# Reading an Antibody Interface on a Bacterial Antiterminator

How does an antibody hold a surface where greasy side chains alternate with charged ones, and exposed strands offer their own backbone as a partner? Oily patches reward close packing, while each charge asks for an opposite charge or water. The target is a transcriptional antiterminator from Shewanellaceae. Each effect reported here comes from how a structure prediction model scores the interface, and the structures are computed too; nothing is measured.

Target: MMTPYQPISCSLYDQIELACIKGKTIKIELLDGSEITAVPKTTETHSDKNEYLVLTNAEQEVSIRLDLIAMLHFCL

Starting antibody, heavy chain then light chain: VH: EVQLVESGAEVKKPGSSVKVSCKASGGYFRLSLMTWVRQAPGQGLEWVGGFDIILDATNYAQKFQGRVTITADESTSTAYMELTSLTSEDTAVYYCARMPGLVIFSDNPWGQGTLVTVSS VL: DIQLTQSPSSLSASVGDRVTITCQASQDIDAYLNWYQQKPGKAPNLLIYDVSKLQTGVPSRFRGSGSGTDFTFTISSLQPEDIATYYCQQNYDYPITFGQGTRLEIK

The two are predicted to dock like this:
């Protein structure tokens, strides 16, 4: 069952915006605990009217609907 | 780009089981995003099952519920689909695939397909 | 379950023709509709996701549009290599379902 979009916290949204501004490699933890290491680029609104985080990982582009993101880990 | 390579064709007797493997290589791949789709000879595409990130669980089409198990081994980058109690209606090509969902990659590869033939 | 009904089930067209295939969903699926191409003997290949977004490497002659229950797939100028069966697919709700397919041939 596909879950309707659930608004994310203002804090997480601010972290996402900051991550895109900084443009450095981060780890994105998803709701199932898995991680994607990538460079955040921007957010986009798709045809479903929801926002997605656009990232690059080596030769791949990945878009993740914001409500799948549990946490960002800023690499030091 | 990610490539998905499936195990070889299999011939099975009714009532037996089959386990198809799907190995990912050549880039980032998250096995929980693997989807399984089958196609009977001369027919359309039918979803078997996959993993749902929000529910943190596998989800199967009702007709396979109780007969199919989808698993993954991250250490070998290999996903598996096991189907039990086979009948001739299960004769099909079985595909593993990365399909766009709420996580969308720039590449969306499909395995080459595994023909499973069920005959007495 | 969400049923997807494609029209037509098959068609023949000439190189250079505009080809249109429709997909009708049994309920509102918002914009969760994708299009696949399957050439004979090959695995399906994603062409369009989220109704209208082209998969990387897909020629611009392919287009998708629509929302809700009514969706359209168009090839602006048919090429010989476009001989295939085309499927719409929804990922709005489980089970994920495909249309019955549209077989496209060159006259």
């Amino acid at each position: 069952m596909m879950t309707p979009y659930q608004p994310i916290s203002c804090s997480l949204y601010d972290q996402i915006e900051l991550a895109c501004i900084k443009g450095k490699t981060i780890k994105i933890e998803l709701l199932d605990g898995s991680e994607i290491t990538a460079v955040p680029k921007t957010t986009e609104t798709h045809s479903d009217k929801n926002e997605y985080l656009v990232l690059t990982n080596a030769e791949q582009e990945v878009s993740i609907r914001l409500d799948l993101i549990a946490m960002l880990h800023f690499c030091l | 780009e990610v490539q998905l390579v499936e195990s070889g064709a299999e011939v099975k007797k009714p009532g037996s089981s089959v386990k198809v493997s799907c190995k990912a290589s050549g880039g980032y791949f998250r096995l929980s995003l693997m989807t399984w789709v089958r196609q009977a000879p001369g027919q359309g595409l039918e979803w078997v099952g996959g993993f749902d990130i929000i529910l943190d669980a596998t989800n199967y089409a009702q007709k396979f519920q109780g007969r199919v198990t989808i698993t993954a081994d991250e250490s070998t980058s290999t996903a598996y689909m096991e189907l039990t109690s086979l009948t001739s209606e299960d004769t099909a090509v079985y595909y593993c695939a990365r399909m766009p969902g709420l996580v969308i990659f720039s590449d969306n590869p499909w395995g080459q397909g595994t023909l499973v033939t069920v005959s007495s | 379950d969400i049923q997807l009904t494609q029209s037509p089930s098959s068609l023949s067209a000439s190189v250079g023709d505009r080809v249109t295939i429709t997909c009708q969903a049994s309920q509102d699926i918002d914009a969760y509709l994708n299009w696949y191409q399957q050439k004979p003997g090959k695995a399906p290949n994603l062409l369009i996701y989220d109704v209208s977004k082209l998969q990387t490497g897909v020629p611009s002659r392919f287009r998708g549009s629509g929302s809700g229950t009514d969706f359209t797939f168009t090839i602006s100028s048919l090429q010989p290599e476009d001989i295939a069966t085309y499927y719409c697919q929804q990922n709005y709700d489980y089970p994920i379902t495909f249309g019955q397919g549209t077989r496209l041939e060159i006259k």

Numbering runs sequentially along each chain. In the starting model, heavy-chain CDR-H3 pairs backbone to backbone with target Glu61, Ser63 and Arg65. CDR-H1 and CDR-H2 cover the strands beside it, and the light chain sits over target Met1, Met2 and the stretch from His46 to Asp48.

## The heavy-chain center: CDR-H2 and CDR-H3

The first mutant combines heavy-chain I54L, L102P and S106D. Ile54 packs on target Thr3 and Leu68. Leu102 covers Met2, Arg65 and Leu68, while Ser106 bonds to the backbone of Glu61. Can all three change together?

They can: the mutant is more likely to bind, by the model, and becomes the template. Leu54 now meets Leu30, Pro102 rests on Thr3, Arg65 and Leu68, and Asp106 keeps its predecessor's contacts. Preserved backbone pairing may help, but no single substitution earns the credit.

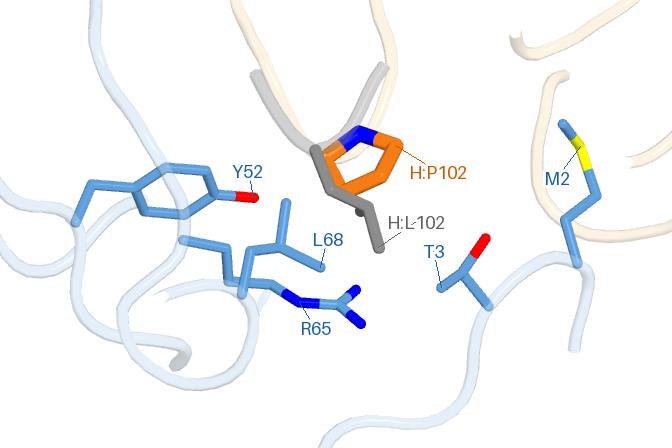
Heavy-chain L102P, old side chain gray and new one orange, with target Met2, Thr3, Tyr52, Arg65 and Leu68 in blue. In every panel, a dashed line is a polar contact in that particular model; a bond that most other predictions lack is treated as absent in the text.

What if this center is filled further, with heavy-chain L33I, L54W and G101A? In the template, Leu33 grazes target Met2, Leu54 packs on Leu30, and Gly101 lies near Tyr52.

By the model, this mutant is far less likely to bind, so the template stays. No reliable placement emerges, leaving no new contacts to read. Tryptophan's bulk may be too much here, though the three changes are not separated.

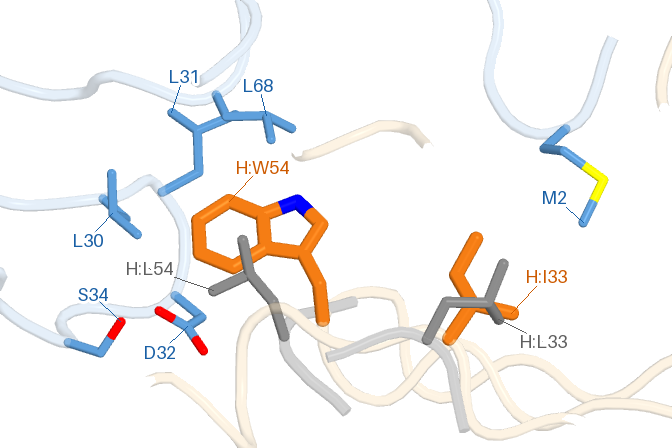
Heavy-chain L54W and L33I near target Met2, Leu30, Leu31, Asp32, Ser34 and Leu68.

## The charged edge under CDR-H1

Heavy-chain Arg30 forms a salt bridge with target Asp32 and a hydrogen bond to Ser34. Its neighbor Gly27 only skims Gln60, and light-chain Ala31 packs on Ser47. Does the interface tolerate heavy-chain G27F and R30S with light-chain A31D?

The model makes binding far less likely, and the template is unchanged. Phe27 and Ser30 find no stable target contact, while Asp31 still meets Ser47. Losing the positive charge opposite Asp32 is a plausible cause, but not an isolated one.

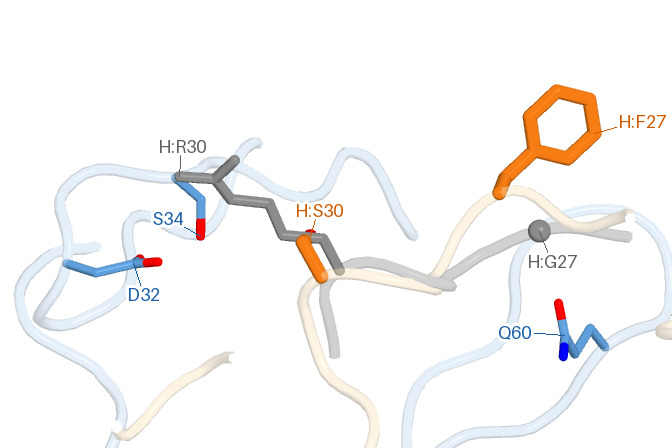
Heavy-chain R30S and G27F beside target Asp32, Ser34 and Gln60.

Next come heavy-chain Y28K and V103T with light-chain K53N. Tyr28 hydrogen-bonds to target Asn57 and packs on Asn57 and Gln60; Val103 lies on Ile64, and Lys53 on His46. Would more polar side chains serve as well?

Not together: the mutant is much less likely to bind, by the model, and is set aside. Its pose is too uncertain to show what replaces the old contacts. Threonine is more polar than valine, which may suit Ile64 poorly, but any of the three could be responsible.

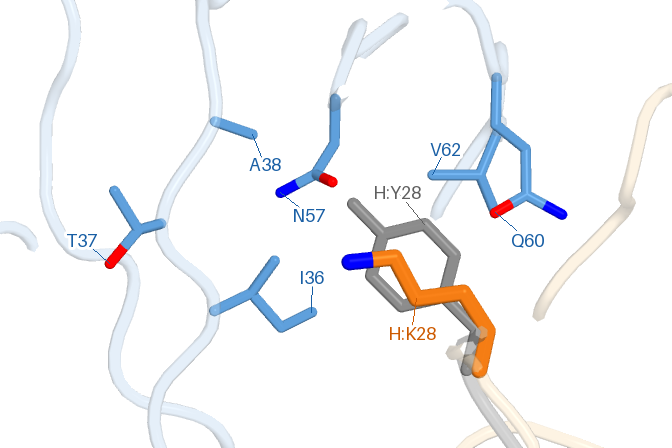
Heavy-chain Y28K near target Ile36, Thr37, Ala38, Asn57, Gln60 and Val62.

Now take position 28 alone, with heavy-chain Y28L. This gives up tyrosine's hydrogen bond to target Asn57 and its packing on Asn57 and Gln60. Is a smaller, purely greasy side chain a fair exchange?

Here the model finds binding more likely, and Leu28 enters the template. It packs on Ile36 and Val62, and the backbone of neighboring Gly27 now bonds to Gln60. Matching a hydrophobic side chain to hydrophobic neighbors probably helps.

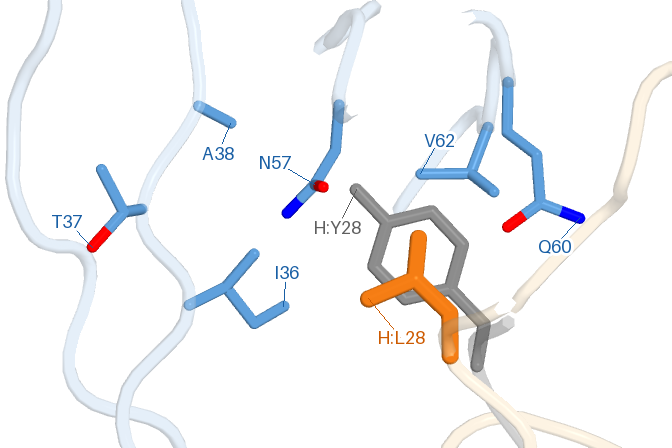
Heavy-chain Y28L with target Ile36, Thr37, Ala38, Asn57, Gln60 and Val62.

## The rim: CDR-L3 and the outer heavy-chain loops

Light-chain Tyr92 packs on target Met1 and pairs through its backbone with Met2. What happens when Y92E swaps the aromatic ring for a negative charge?

Almost nothing: the mutant is about as likely to bind, by the model, and the template stands. Glu92 still packs on Met1, keeps the backbone pairing and adds a side-chain bond to the backbone of Met1. Those retained contacts may offset the lost ring.

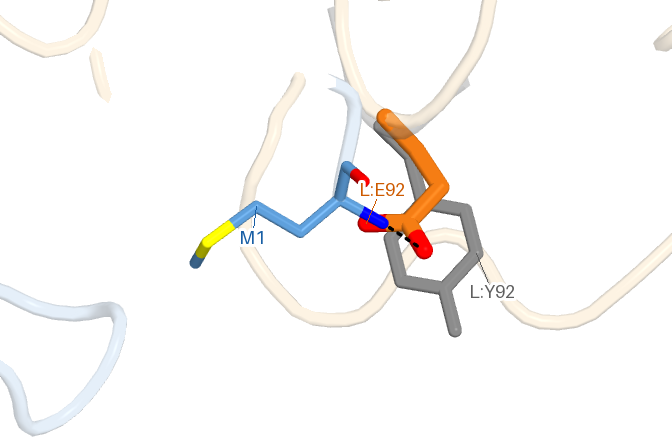
Light-chain Y92E beside target Met1.

Heavy-chain Gly27 touches the target through its backbone, which bonds to Gln60. Does G27K, with its long charged side chain, disturb that?

Predicted binding is essentially level, so the template is kept. The backbone bond survives and the lysine side chain adds no recorded contact, which fits the flat result.

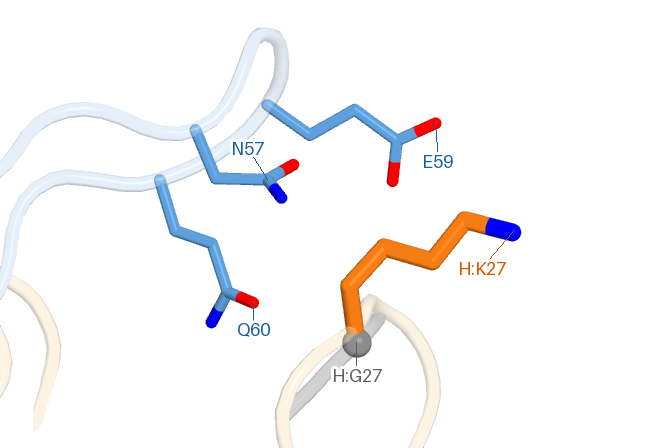
Heavy-chain G27K near target Asn57, Glu59 and Gln60.

Could several small additions around the rim add up? Heavy-chain D52E and A57I are joined by light-chain K53R. Asp52 and Ala57 have no steady target contact, while Lys53 packs on His46.

The model calls this mutant no more and no less likely to bind, and the template remains. Glu52 grazes Met2 and Thr3, Ile57 grazes Thr3, and Arg53 gains a salt bridge with Glu44. The contacts do not explain why that brings no advantage.

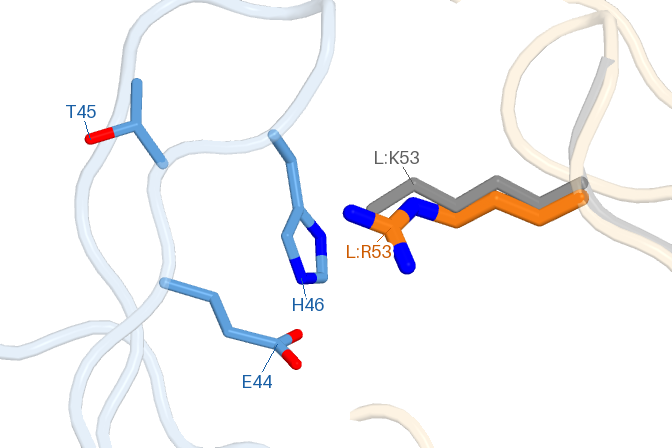
Light-chain K53R with target Glu44, Thr45 and His46.

## The CDR-H3 strand

Heavy-chain Val103 packs on target Ile64. Would V103L, one carbon larger and just as greasy, grip better?

By the model, the mutant is far less likely to bind, and valine stays in the template. Leu103 actually touches both Val62 and Ile64, so the contact list does not account for the drop. The extra size may be hard to accommodate.

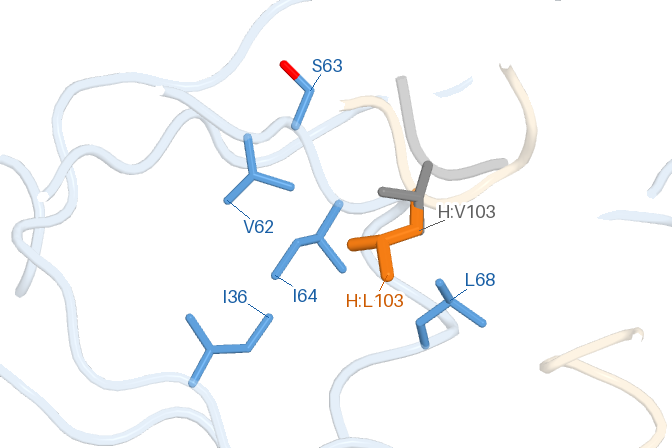
Heavy-chain V103L against target Ile36, Val62, Ser63, Ile64 and Leu68.

The following mutant joins heavy-chain L28I, R30Y and P102R. Leu28 packs on target Ile36 and Val62, Arg30 hydrogen-bonds to Ser34, and Pro102 packs on Thr3 and Arg65 while pairing with Arg65's backbone. Can the site take all three?

Its predicted chance of binding falls sharply, and the template is retained. The model gives no dependable pose. Arg102 would bring a positive charge toward target Arg65, a possible source of trouble, but the other two changes cloud the reading.

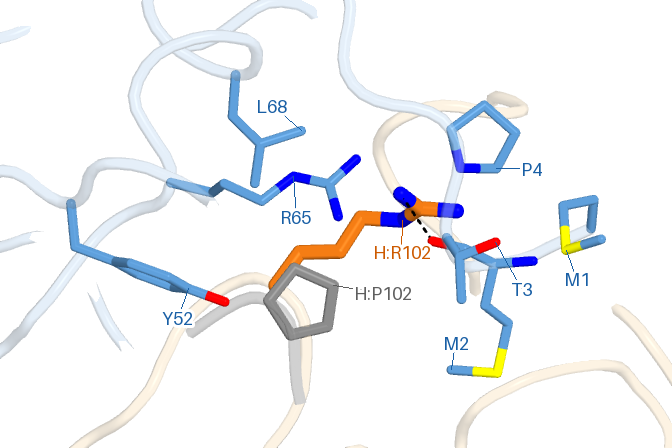
Heavy-chain P102R near target Met1, Met2, Thr3, Pro4, Tyr52, Arg65 and Leu68.

## The light-chain side: CDR-L1 and CDR-L2

Light-chain K53R returns, now with light-chain D30L and A31G. Asp30 has no steady target contact, Ala31 packs on Ser47, and Lys53 lies on His46. Does arginine fare differently in this company?

This time the mutant is more likely to bind, by the model, and all three substitutions join the template. Arg53 forms a salt bridge with Glu44, bonds to the backbone of Thr45 and stays on His46. Leu30 and Gly31 make only glancing contacts, while unchanged Asp50 gains a bond to Ser47. Opposite charges at Glu44 may contribute, but the earlier level result with K53R argues against crediting arginine alone.

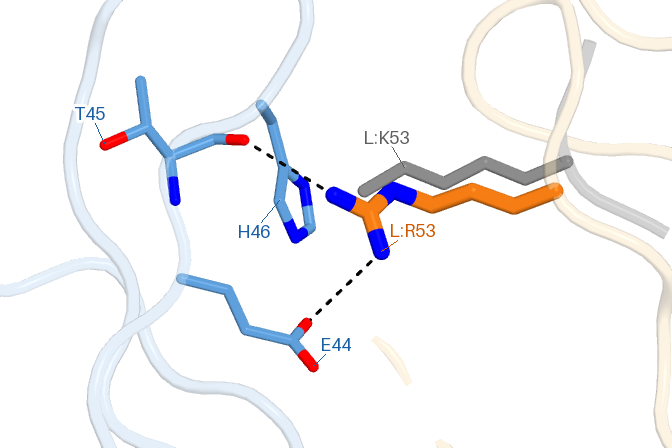
Light-chain K53R, in the mutant with D30L and A31G, beside target Glu44, Thr45 and His46.

## Both chains around the core

Heavy-chain L28D and V103L now meet light-chain Y32H. Leu28 packs on target Gln60, and Val103 on Ile64; Tyr32 packs on Met1 and Asp48 and hydrogen-bonds to Asp48. Does the improved light chain make room for them?

No: binding becomes far less likely in the model, and the template holds. Asp28 loses steady contact, His32 keeps only its packing on Asp48, and Leu103 still meets Ile64. V103L also fared badly alone, so it may contribute here, without ruling out the others.

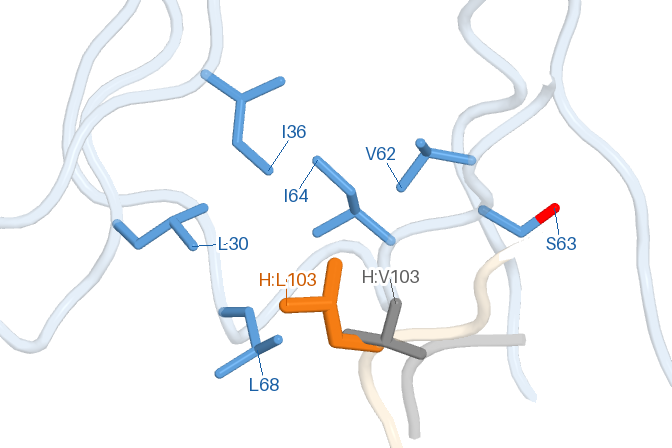
Heavy-chain V103L near target Leu30, Ile36, Val62, Ser63, Ile64 and Leu68.

How much can change at once in heavy-chain L28N, L54V and D106Y? Leu28 touches target Gln60, Leu54 spans Leu30 and Leu68, and Asp106 pairs with Glu61's backbone despite their like charges.

The model puts this mutant well below the template, far less likely to bind. Tyr106 keeps the backbone pairing and adds a bond to Gln60, yet Asn28 only grazes Asn57 and Val54 trades Leu30 for Thr3. Less greasy surface at positions 28 and 54 may matter; the contributions remain tangled.

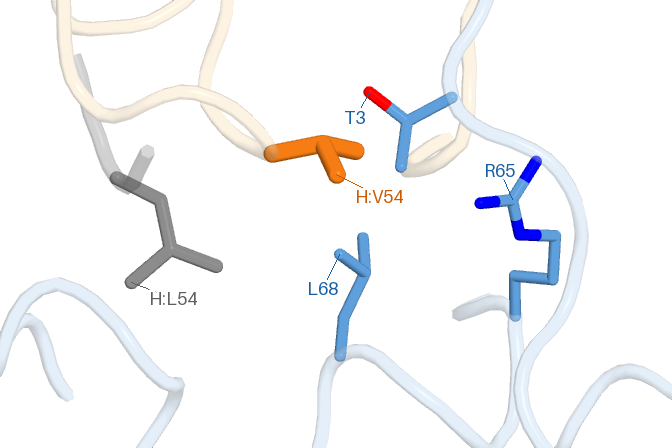
Heavy-chain L54V, with the old binder laid onto the new pose, near target Thr3, Arg65 and Leu68.

Arg30 can also be tested by itself. Heavy-chain R30N removes the side chain that forms a salt bridge with target Asp32 and a hydrogen bond to Ser34. Is a polar, uncharged replacement enough?

It is not, by the model: binding is far less likely, and arginine remains in the template. Asn30 keeps the bond to Ser34 but not the salt bridge, and nearby packing on Ile36 and Leu30 disappears. The missing positive charge is the likeliest reason.

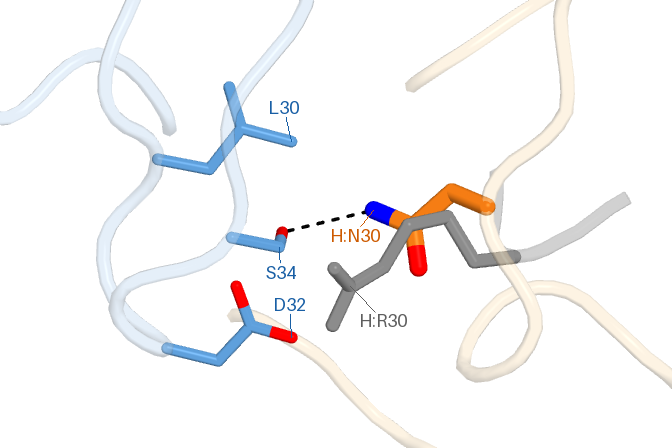
Heavy-chain R30N beside target Leu30, Asp32 and Ser34.

Finally, heavy-chain L28F and V103L are paired with light-chain Y92I. Leu28 packs on target Gln60, Val103 on Ile64, and Tyr92 on Met1 with backbone pairing to Met2. Do larger greasy groups in the heavy chain pay off?

The mutant is again far less likely to bind, by the model, so the template is unchanged. Phe28 has no steady contact and Ile92 only brushes Met2, although Leu103 reaches Ile64 and Leu68. Size at position 103 may again be a problem, but it is not isolated here.

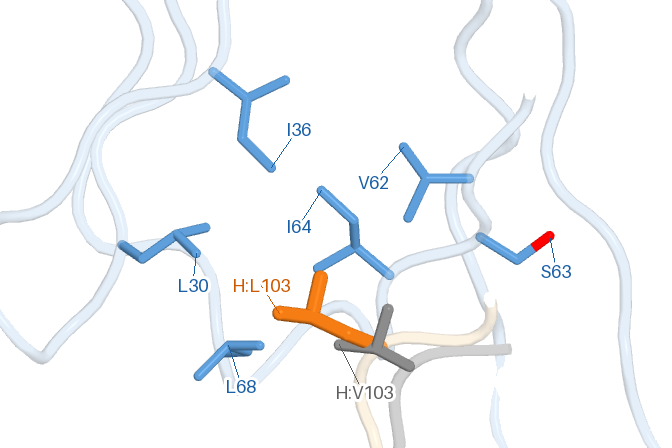
Heavy-chain V103L near target Leu30, Ile36, Val62, Ser63, Ile64 and Leu68.

The best design is therefore the template formed by the light-chain D30L, A31G and K53R mutant, which also carries heavy-chain Y28L, I54L, L102P and S106D. The model rates it far more likely to bind than the start.

Final antibody, heavy chain then light chain: VH: EVQLVESGAEVKKPGSSVKVSCKASGGLFRLSLMTWVRQAPGQGLEWVGGFDILLDATNYAQKFQGRVTITADESTSTAYMELTSLTSEDTAVYYCARMPGPVIFDDNPWGQGTLVTVSS VL: DIQLTQSPSSLSASVGDRVTITCQASQDILGYLNWYQQKPGKAPNLLIYDVSRLQTGVPSRFRGSGSGTDFTFTISSLQPEDIATYYCQQNYDYPITFGQGTRLEIK

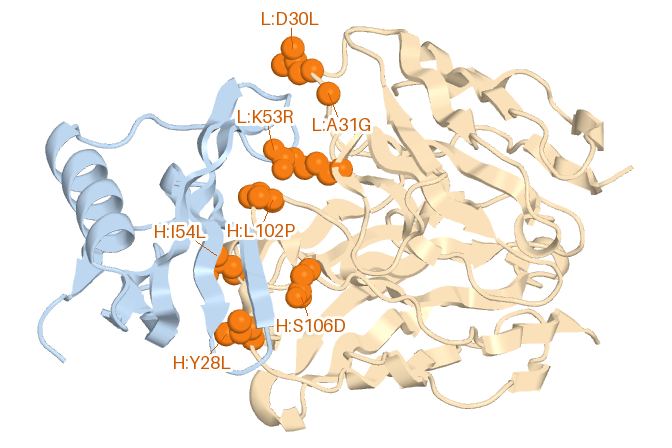
The whole final complex, target pale blue and binder pale orange, with side chains that differ from the start as orange spheres.

## What this target wants from a binder

The predictions favor a positive charge at heavy-chain position 30, facing target Asp32: asparagine alone is much worse, and serine and tyrosine appear only in mutants that fall sharply. They also favor compact, greasy valine at 103 against Ile64. Leucine fails there alone, and threonine fares badly in company.

At heavy-chain position 28, leucine beats tyrosine in a direct test; other replacements were tried only in combinations, all of them poor. Leucine at 54 and proline at 102 belong to the favored design, while tryptophan or valine at 54 and arginine at 102 come with large losses whose cause is not isolated. Aspartate at 106 is tolerated near Glu61, provided the backbone pairing is kept.

On the light chain, arginine at 53 suits target Glu44 on charge grounds, though its benefit depends on context or on its partners. Heavy-chain position 27 accepts lysine and light-chain position 92 accepts glutamate with little predicted effect. Above all, the predictions advise against giving up the Arg30 charge or enlarging Val103, even when the new side chain seems to gain contacts.